Side-chain swaps in a minibinder against a DUF3074 domain-containing protein from Eurotiales

Target sequence: MNPTLQFLTTTPHPFSILPDHPSLNPDSRPSPKSFLHTVLTESDAFLTSIPHTFHRDPKPRSSPPSTAPVTLSTRTIPDTNNQKSKQAFWACRTSVHDDAPAAGSAAWDEFRAGLRVNHAQNEMAYTPSVSAVDTMLGWPEVDVAGWRGVEMQVNLITHTFHPTALIAPRSFLVLAISADRDGEGEDSFVTVQIPLAARSETVPGALREKIAAATSRRTVFASYASVESVRRRDGRVEWTMATTSDAGGAIPQWVQRSWTMGGVPKAIVADVGLFIGWTAERRGGGADSRS

Starting binder sequence: SDDEEDEALGRAVLATIDEYLRNGDMTPESARLYFFDAYDEQLRERAGDSEDDLERLERNQERRLEELERRLEELERR

Predicted complex (target, then binder):
């Protein structure tokens, strides 16, 4: 079963898809509520489909310092917008953690503080390559049918790699959405990231200038889409994340798909340990001058 | 010759990576990015020439990538 994905694509979207905002020219734009309902409906259907549509790797992975095993699964979905391959490769990781503020795990409140709120800013703290996060647009928090406390912003996320003289920075322009599932209290939330075309003529002039000020002519614009479901159940935290990405033409697709070559599957597994380790550091009093 | 140019590229790229890794100035992730950025410039140049030249460089890149990954695996194990 191959879903038709309107938003969850590797190919970045023009700004013309964005809903009404005071900083965007009035066009035939949907309301924020209508837009969010559509995106969250697509995202939830996709997330719900993962257990029976993705190919599960039978070998569990580890991601220290997290003690939870990480299950990998993959799927290739047709993407008529993808000029390179006509297909999008999706990698998904699933892990189940003890709901406990202890070594190797994190409490539910730490998952919420780290992933539900300020997701990109927090990622900068535990992902070494993330060097800047710039919020370009923000919408007021709203509720929509099926979802509560929905947050939406456009973020520019920059990765810097050393030595900077040899390796160009990589930037991602994304629409980031975070929401609680209605009817589950604060025990279930979803995050969605949708790639936006940073160098499209549809980017308003003021935002184009802001993007240019935060990047350089060397900057490689890359893209990704991601969906994430985090749920507290039976004293444990279930964490599922799926992503499709393109590193901006520097790395061949077959390398990006390969565990052995250090591609996306390996990178997303490693993120579990990075997050869990960061929550442990925060418990120990935040920034620590010890190396 | 074309073979000599491909071998020179591979040696220069891997030698640069070895130096930076040894000095602690580059991570394995950064080494992979540099490797692909360096080859990408040459692959784009050759795409305008002929498919035979492009295929030759791609085979060279694959062989050198295997060599790079062995070196990175050894480093990550230590």
């Amino acid at each position: 079963m191959n879903p038709t994905l309107q938003f969850l694509t590797t190919t970045p979207h023009p700004f013309s898809i964005l809903p009404d905002h005071p900083s965007l020219n009035p066009d035939s734009r949907p309301s924020p509520k209508s837009f969010l309902h559509t995106v969250l409906t697509e995202s939830d259907a996709f997330l719900t489909s993962i257990p029976h549509t993705f190919h599960r790797d039978p070998k569990p992975r580890s991601s220290p310092p997290s003690t939870a095993p990480v299950t990998l699964s993959t799927r290739t979905i047709p993407d008529t917008n993808n000029q390179k391959s006509k297909q999008a490769f999706w990698a998904c990781r699933t892990s189940v953690h003890d709901d406990a503020p202890a070594a190797g795990s994190a409490a539910w409140d730490e998952f919420r503080a780290g992933l539900r709120v300020n997701h990109a800013q927090n990622e900068m703290a535990y992902t070494p390559s993330v060097s800047a996060v710039d919020t370009m647009l923000g919408w007021p928090e709203v509720d929509v049918a099926g979802w509560r406390g929905v947050e939406m912003q456009v973020n520019l996320i920059t990765h810097t790699f050393h030595p900077t003289a040899l390796i160009a920075p990589r930037s991602f322009l994304v629409l980031a959405i975070s929401a609680d599932r209605d009817g589950e209290g604060e025990d279930s939330f979803v995050t969605v990231q949708i790639p936006l075309a940073a160098r499209s003529e549809t980017v308003p002039g003021a935002l184009r200038e802001k993007i240019a000020a935060a990047t350089s002519r060397r900057t490689v614009f890359a893209s990704y889409a991601s969906v994430e479901s985090v749920r507290r159940r039976d004293g444990r935290v279930e964490w599922t994340m799926a992503t499709t990405s393109d590193a901006g033409g520097a790395i061949p697709q077959w390398v990006q798909r390969s565990w052995t070559m250090g591609g996306v599957p390996k990178a997303i597994v490693a993120d579990v340990g990075l997050f869990i380790g960061w929550t442990a550091e925060r418990r120990g009093g935040g920034a620590d001058s010890r190396s | 010759s074309d073979d000599e140019e491909d071998e020179a590229l591979g040696r220069a790229v891997l030698a640069t990576i070895d130096e930076y890794l040894r000095n602690g100035d580059m991570t394995p992730e950064s080494a992979r990015l540099y490797f692909f950025d360096a080859y990408d410039e040459q692959l784009r140049e050759r795409a305008g020439d002929s498919e035979d030249d492009l295929e030759r460089l791609e085979r060279n890149q694959e062989r050198r990538l295997e060599e790079l990954e062995r070196r990175l695996e050894e480093l990550e194990r230590r």

All structures and binding outcomes here are computer predictions, not measurements.

Problem: Would you expect Y34F to help this binder engage the target?

Solution: No, it is predicted to hinder engagement. In the binder's second helix, Y34 rests against target L166 and I167. Phenylalanine lacks only the hydroxyl, but it cannot be placed reliably, so the cause is unclear. The starting design remains the current lead.

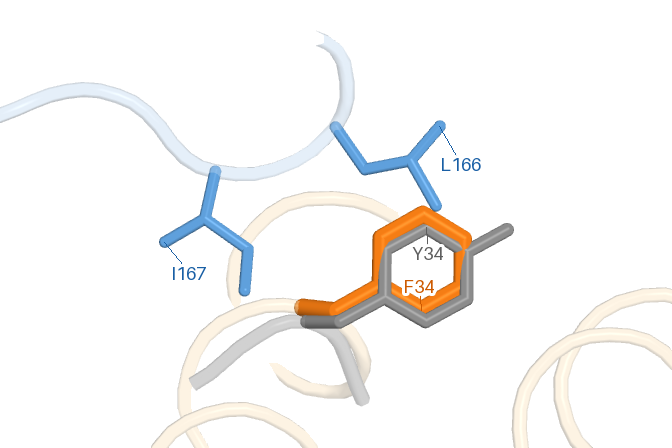
Y34F beside target L166 and I167, with the old side chain gray, the new one orange and the target's residues blue. In every panel, a dashed line is a polar contact in that particular model; a bond that most other predictions lack is treated as absent in the text.

Problem: Would ordering S30V give me a better binder than I have now?

Solution: No, expect a worse binder. S30, in helix 2, hydrogen-bonds to the backbone of target H162. Valine's side chain cannot make that bond, a plausible cause, though its modelled position is uncertain.

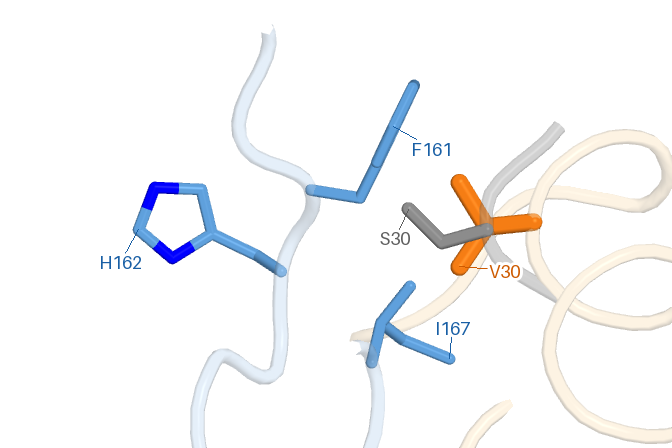
S30V beside target F161, H162 and I167.

Problem: Frankly, is S30N bad news for binding?

Solution: No, good news: predicted binding rises. Asparagine keeps the bond to the target's H162 backbone and also reaches its F161 and I167, so a slightly longer polar group seems to suit this loop. Elsewhere, binder D37 gains a hydrogen bond to the backbone of target A168, while binder E29 leaves F161. This design becomes the current lead.

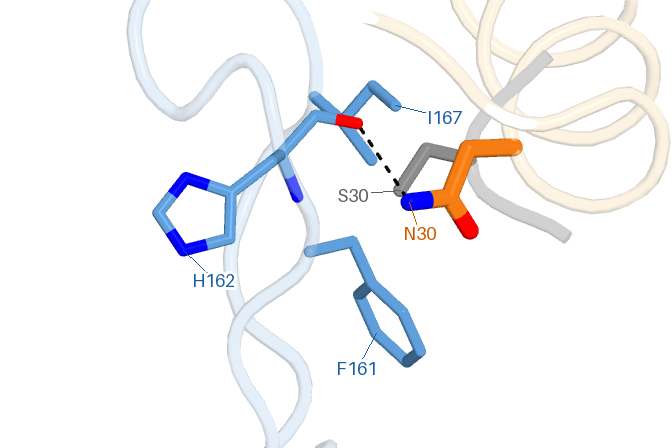
S30N beside target F161, H162 and I167.

Problem: Should E41R+E69Q help the current lead engage the target?

Solution: Yes, it is predicted to help. Position 41, in helix 2, has no lasting target contact either way. In helix 3, Q69 stays against target M261 and adds a hydrogen bond to the backbone of target T260. An amide can donate such a bond where a carboxylate cannot, but neither swap is tested alone. Both carry forward.

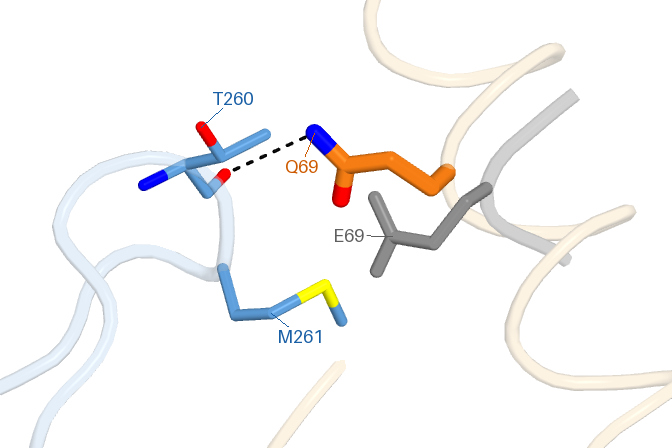
E69Q beside target T260 and M261.

Problem: Would ordering R32V+E66K get me a better binder?

Solution: Yes, a better binder is predicted. In helix 2, V32 gives up arginine's hydrogen bond to the backbone of target M261 but still lies against that residue. Position 66, in helix 3, holds no steady contact before or after.

Binder E29 now meets target G262 and forms a salt bridge with target K266. Binder Q69 gains target W254 but loses its T260 bond, while binder D40 and L65 leave target A250 and M261, respectively. Compact valine may let its neighbours settle differently, though the credit cannot be divided. Both swaps join the current lead.

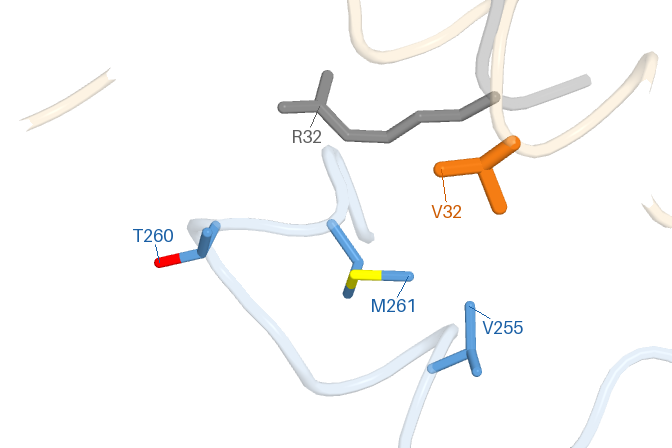
R32V beside target V255, T260 and M261.

Problem: Is M26L+E76L bad news for binding?

Solution: Yes, predicted binding suffers, and the current lead stands. Loop position 26 touches target P163 with either side chain. In helix 3, E76 hydrogen-bonds to target W259 and T260, whereas leucine merely leans on T260. New helix 3 contacts with target P252, W254 and M261 apparently cannot offset the lost bonds, the changed shape at 26, or both.

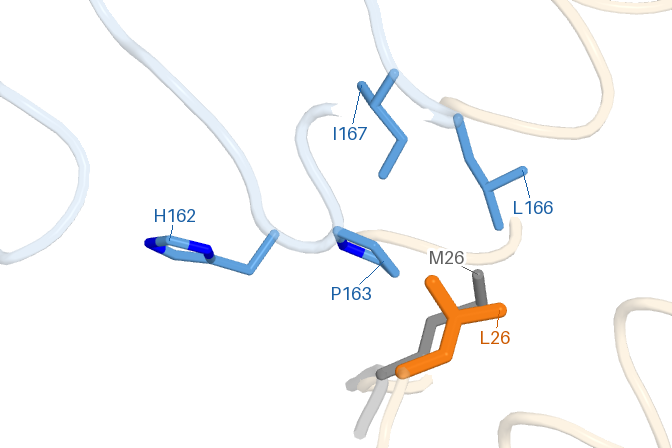
M26L beside target H162, P163, L166 and I167.

Problem: Would you expect N30Y+L33F to aid engagement?

Solution: No, it is predicted to hinder engagement severely. Y30 keeps target F161 but loses I167 and the H162 backbone bond. One turn along helix 2, F33 retains leucine's contacts with target F161 and I167 and adds R170. Contacts also shift around target W254 and V255. The missing bond, or crowding by two new rings, may be responsible.

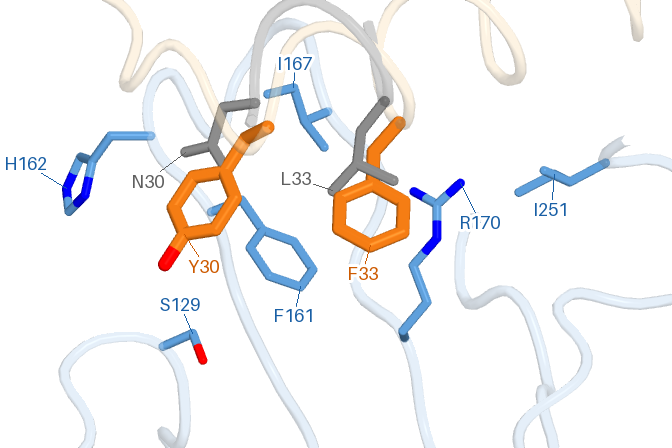
N30Y+L33F beside target F161, H162, I167 and R170.

Problem: If I order E29S+V32F, do I get a better binder than the current lead?

Solution: No, expect a much worse one. Short, neutral S29, in helix 2, loses both target G262 and the salt bridge to target K266. F32 touches target M261 as valine does, adding bulk without a new partner. Either change could account for the drop.

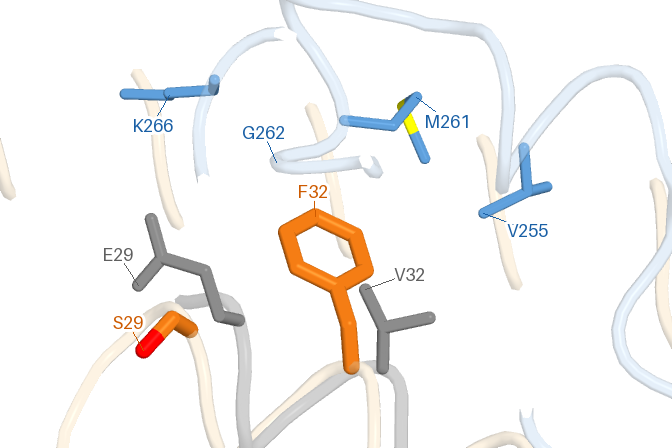
E29S+V32F beside target V255, M261, G262 and K266.

Problem: Honestly, is D37E+Q69E bad news for binding?

Solution: Yes, modelled binding suffers. In helix 2, E37 preserves the salt bridge to target R170 and the A168 backbone bond, and also lies against target I167 and A168. E69 keeps target M261 but loses W254. A charge may be unwelcome beside those nonpolar residues, consistent with the earlier E41R+E69Q result, although the longer acid at 37 could also contribute.

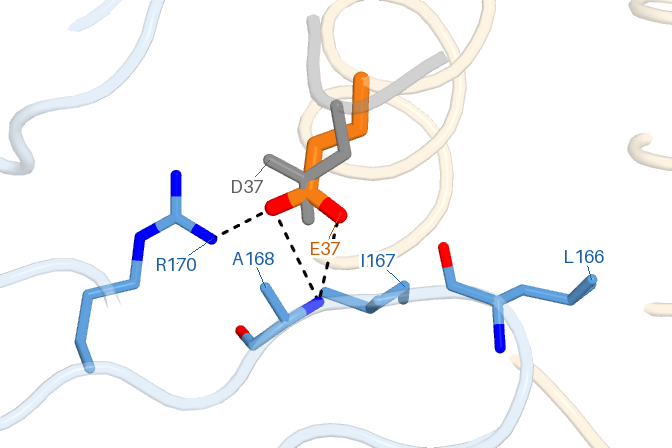
D37E beside target L166, I167, A168 and R170.

Problem: Would you expect E29G+L33I to help the binder engage?

Solution: No, engagement is expected to weaken. I33 keeps leucine's partners, target F161 and I167. G29 only grazes target M261 and G262, and the salt bridge to target K266 is gone. That loss is a likely cost, and both new residues also tend to favor helices less than those they replace.

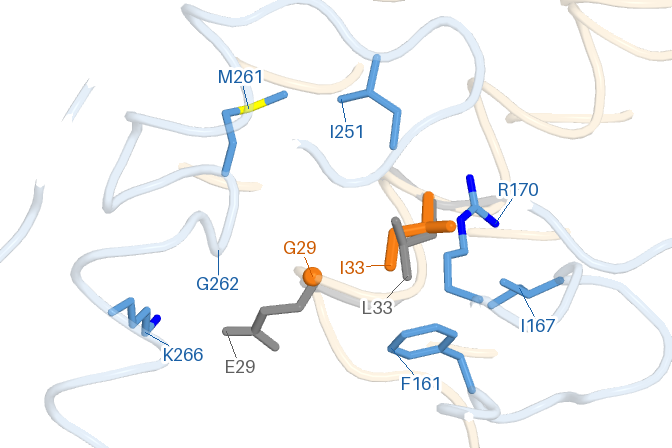
E29G+L33I beside target F161, I167, M261, G262 and K266.

Problem: Would ordering Q69W+L72W give me a better binder?

Solution: No, a far worse one is predicted. Both helix 3 positions keep target M261 and add T260, but position 69 loses target W254. Two tryptophans may be too bulky for the helix to sit well here.

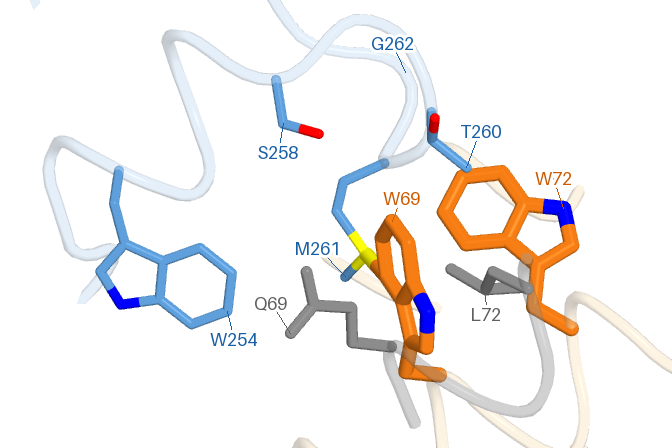
Q69W+L72W beside target W254, T260 and M261.

Problem: Does D25T+V32M spell bad news for binding?

Solution: Yes, predicted binding falls sharply. Loop position 25 only brushes target H162 and P163, before and after. M32 keeps target M261 and adds V255, so the contacts do not explain the fall. Methionine may be too long, or aspartate may support the binder's own loop.

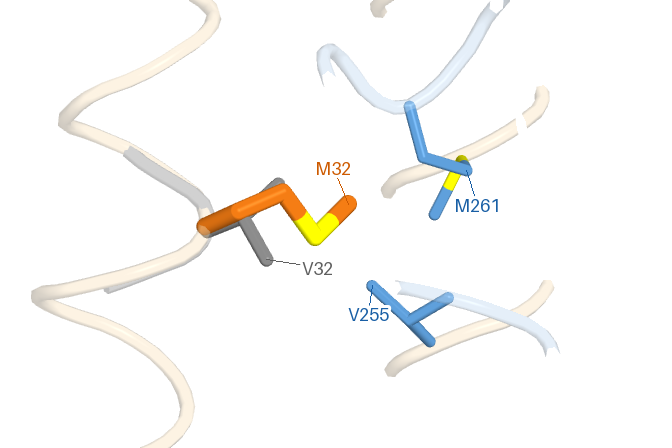
V32M beside target V255 and M261.

Problem: Should E76D help this binder engage the target?

Solution: No, predicted engagement seems unaffected. The shorter acid loses the hydrogen bonds to target W259 and T260 and finds no stable replacement, suggesting that those bonds matter little. Their loss alone is therefore a poor explanation for M26L+E76L. The current lead keeps E76.

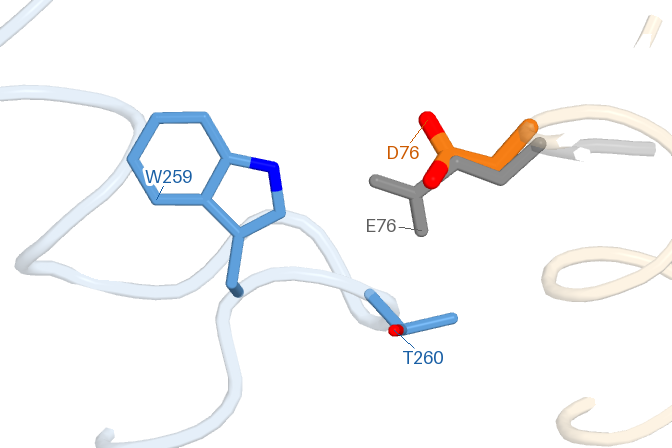
E76D beside target W259 and T260.

Problem: Would ordering L33V+E76Y improve on what I have?

Solution: No, expect a worse binder. V33 holds target I167 but no longer reaches F161. Y76 trades glutamate's bonds for contact with target T260 and a hydrogen bond to target K266. Since position 76 tolerates losing its bonds, suspicion leans toward the smaller side chain at 33, though tyrosine could carry its own cost.

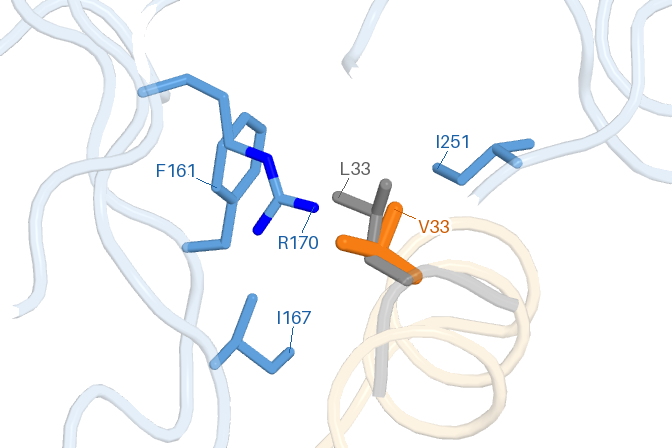
L33V beside target F161, I167, R170 and I251.

Problem: Plainly, is V32Q+Y34W bad news for binding?

Solution: Yes, computed binding suffers greatly. Both positions keep their partners and add backbone hydrogen bonds, Q32 to target M261 and W34 to target L166. Binder D40 gains target A250 and binder E76 pairs with target K266, but binder D37 loses its bond to target A168. The additions may not repay that loss or the cost of burying a polar group at 32.

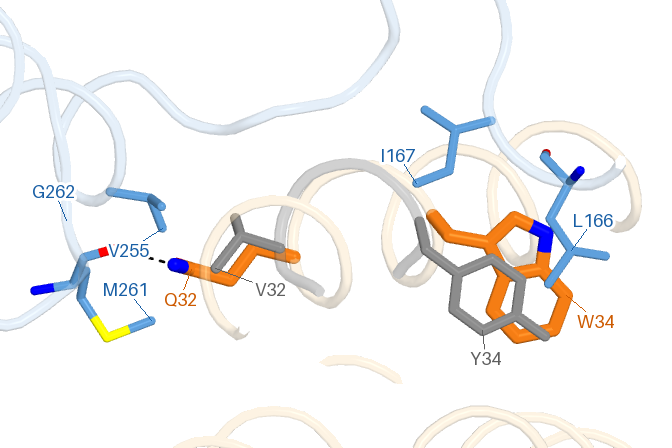
V32Q+Y34W beside target L166, I167, V255 and M261.

The best design overall carries S30N+R32V+E41R+E66K+E69Q. It is predicted to bind far better than the start, with a confidently modelled interface.

Final binder sequence: SDDEEDEALGRAVLATIDEYLRNGDMTPENAVLYFFDAYDRQLRERAGDSEDDLERLERNQERRLKELQRRLEELERR

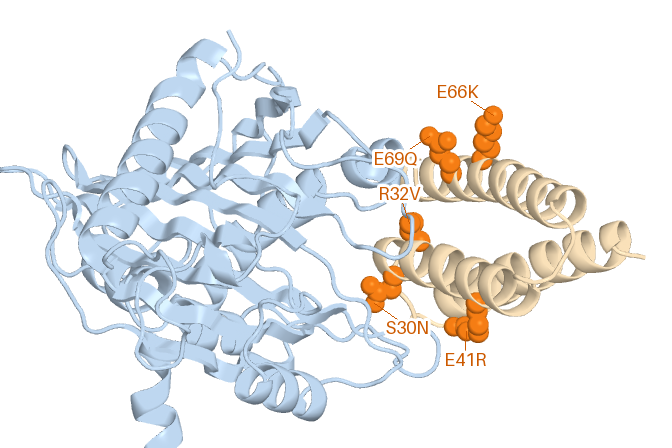
The whole final complex, with the target pale blue, the binder pale orange and the side chains that differ from the start as orange spheres.

The predictions favor a binder whose second helix spans two largely nonpolar target patches. At the first, from F161 to R170, they favor asparagine at binder position 30 for backbone bonding and packing, the only gain traced to a single swap. Leucine at 33, tyrosine at 34 and aspartate at 37, paired with target R170, accompany it, while binder Y20 and M26 cover target P163.

At the second patch, from I251 to K266, the favored binder offers glutamate at 29 for the salt bridge, compact valine at 32, neutral glutamine at 69, and nonpolar F36, L65 and L72. The hydrogen bonds from binder position 76 appear dispensable. Largely on the evidence of paired swaps, the predictions advise against new aromatic bulk at binder positions 30, 32, 33, 69 and 72, longer side chains at 32, replacing Y34, and removing the charge at 29.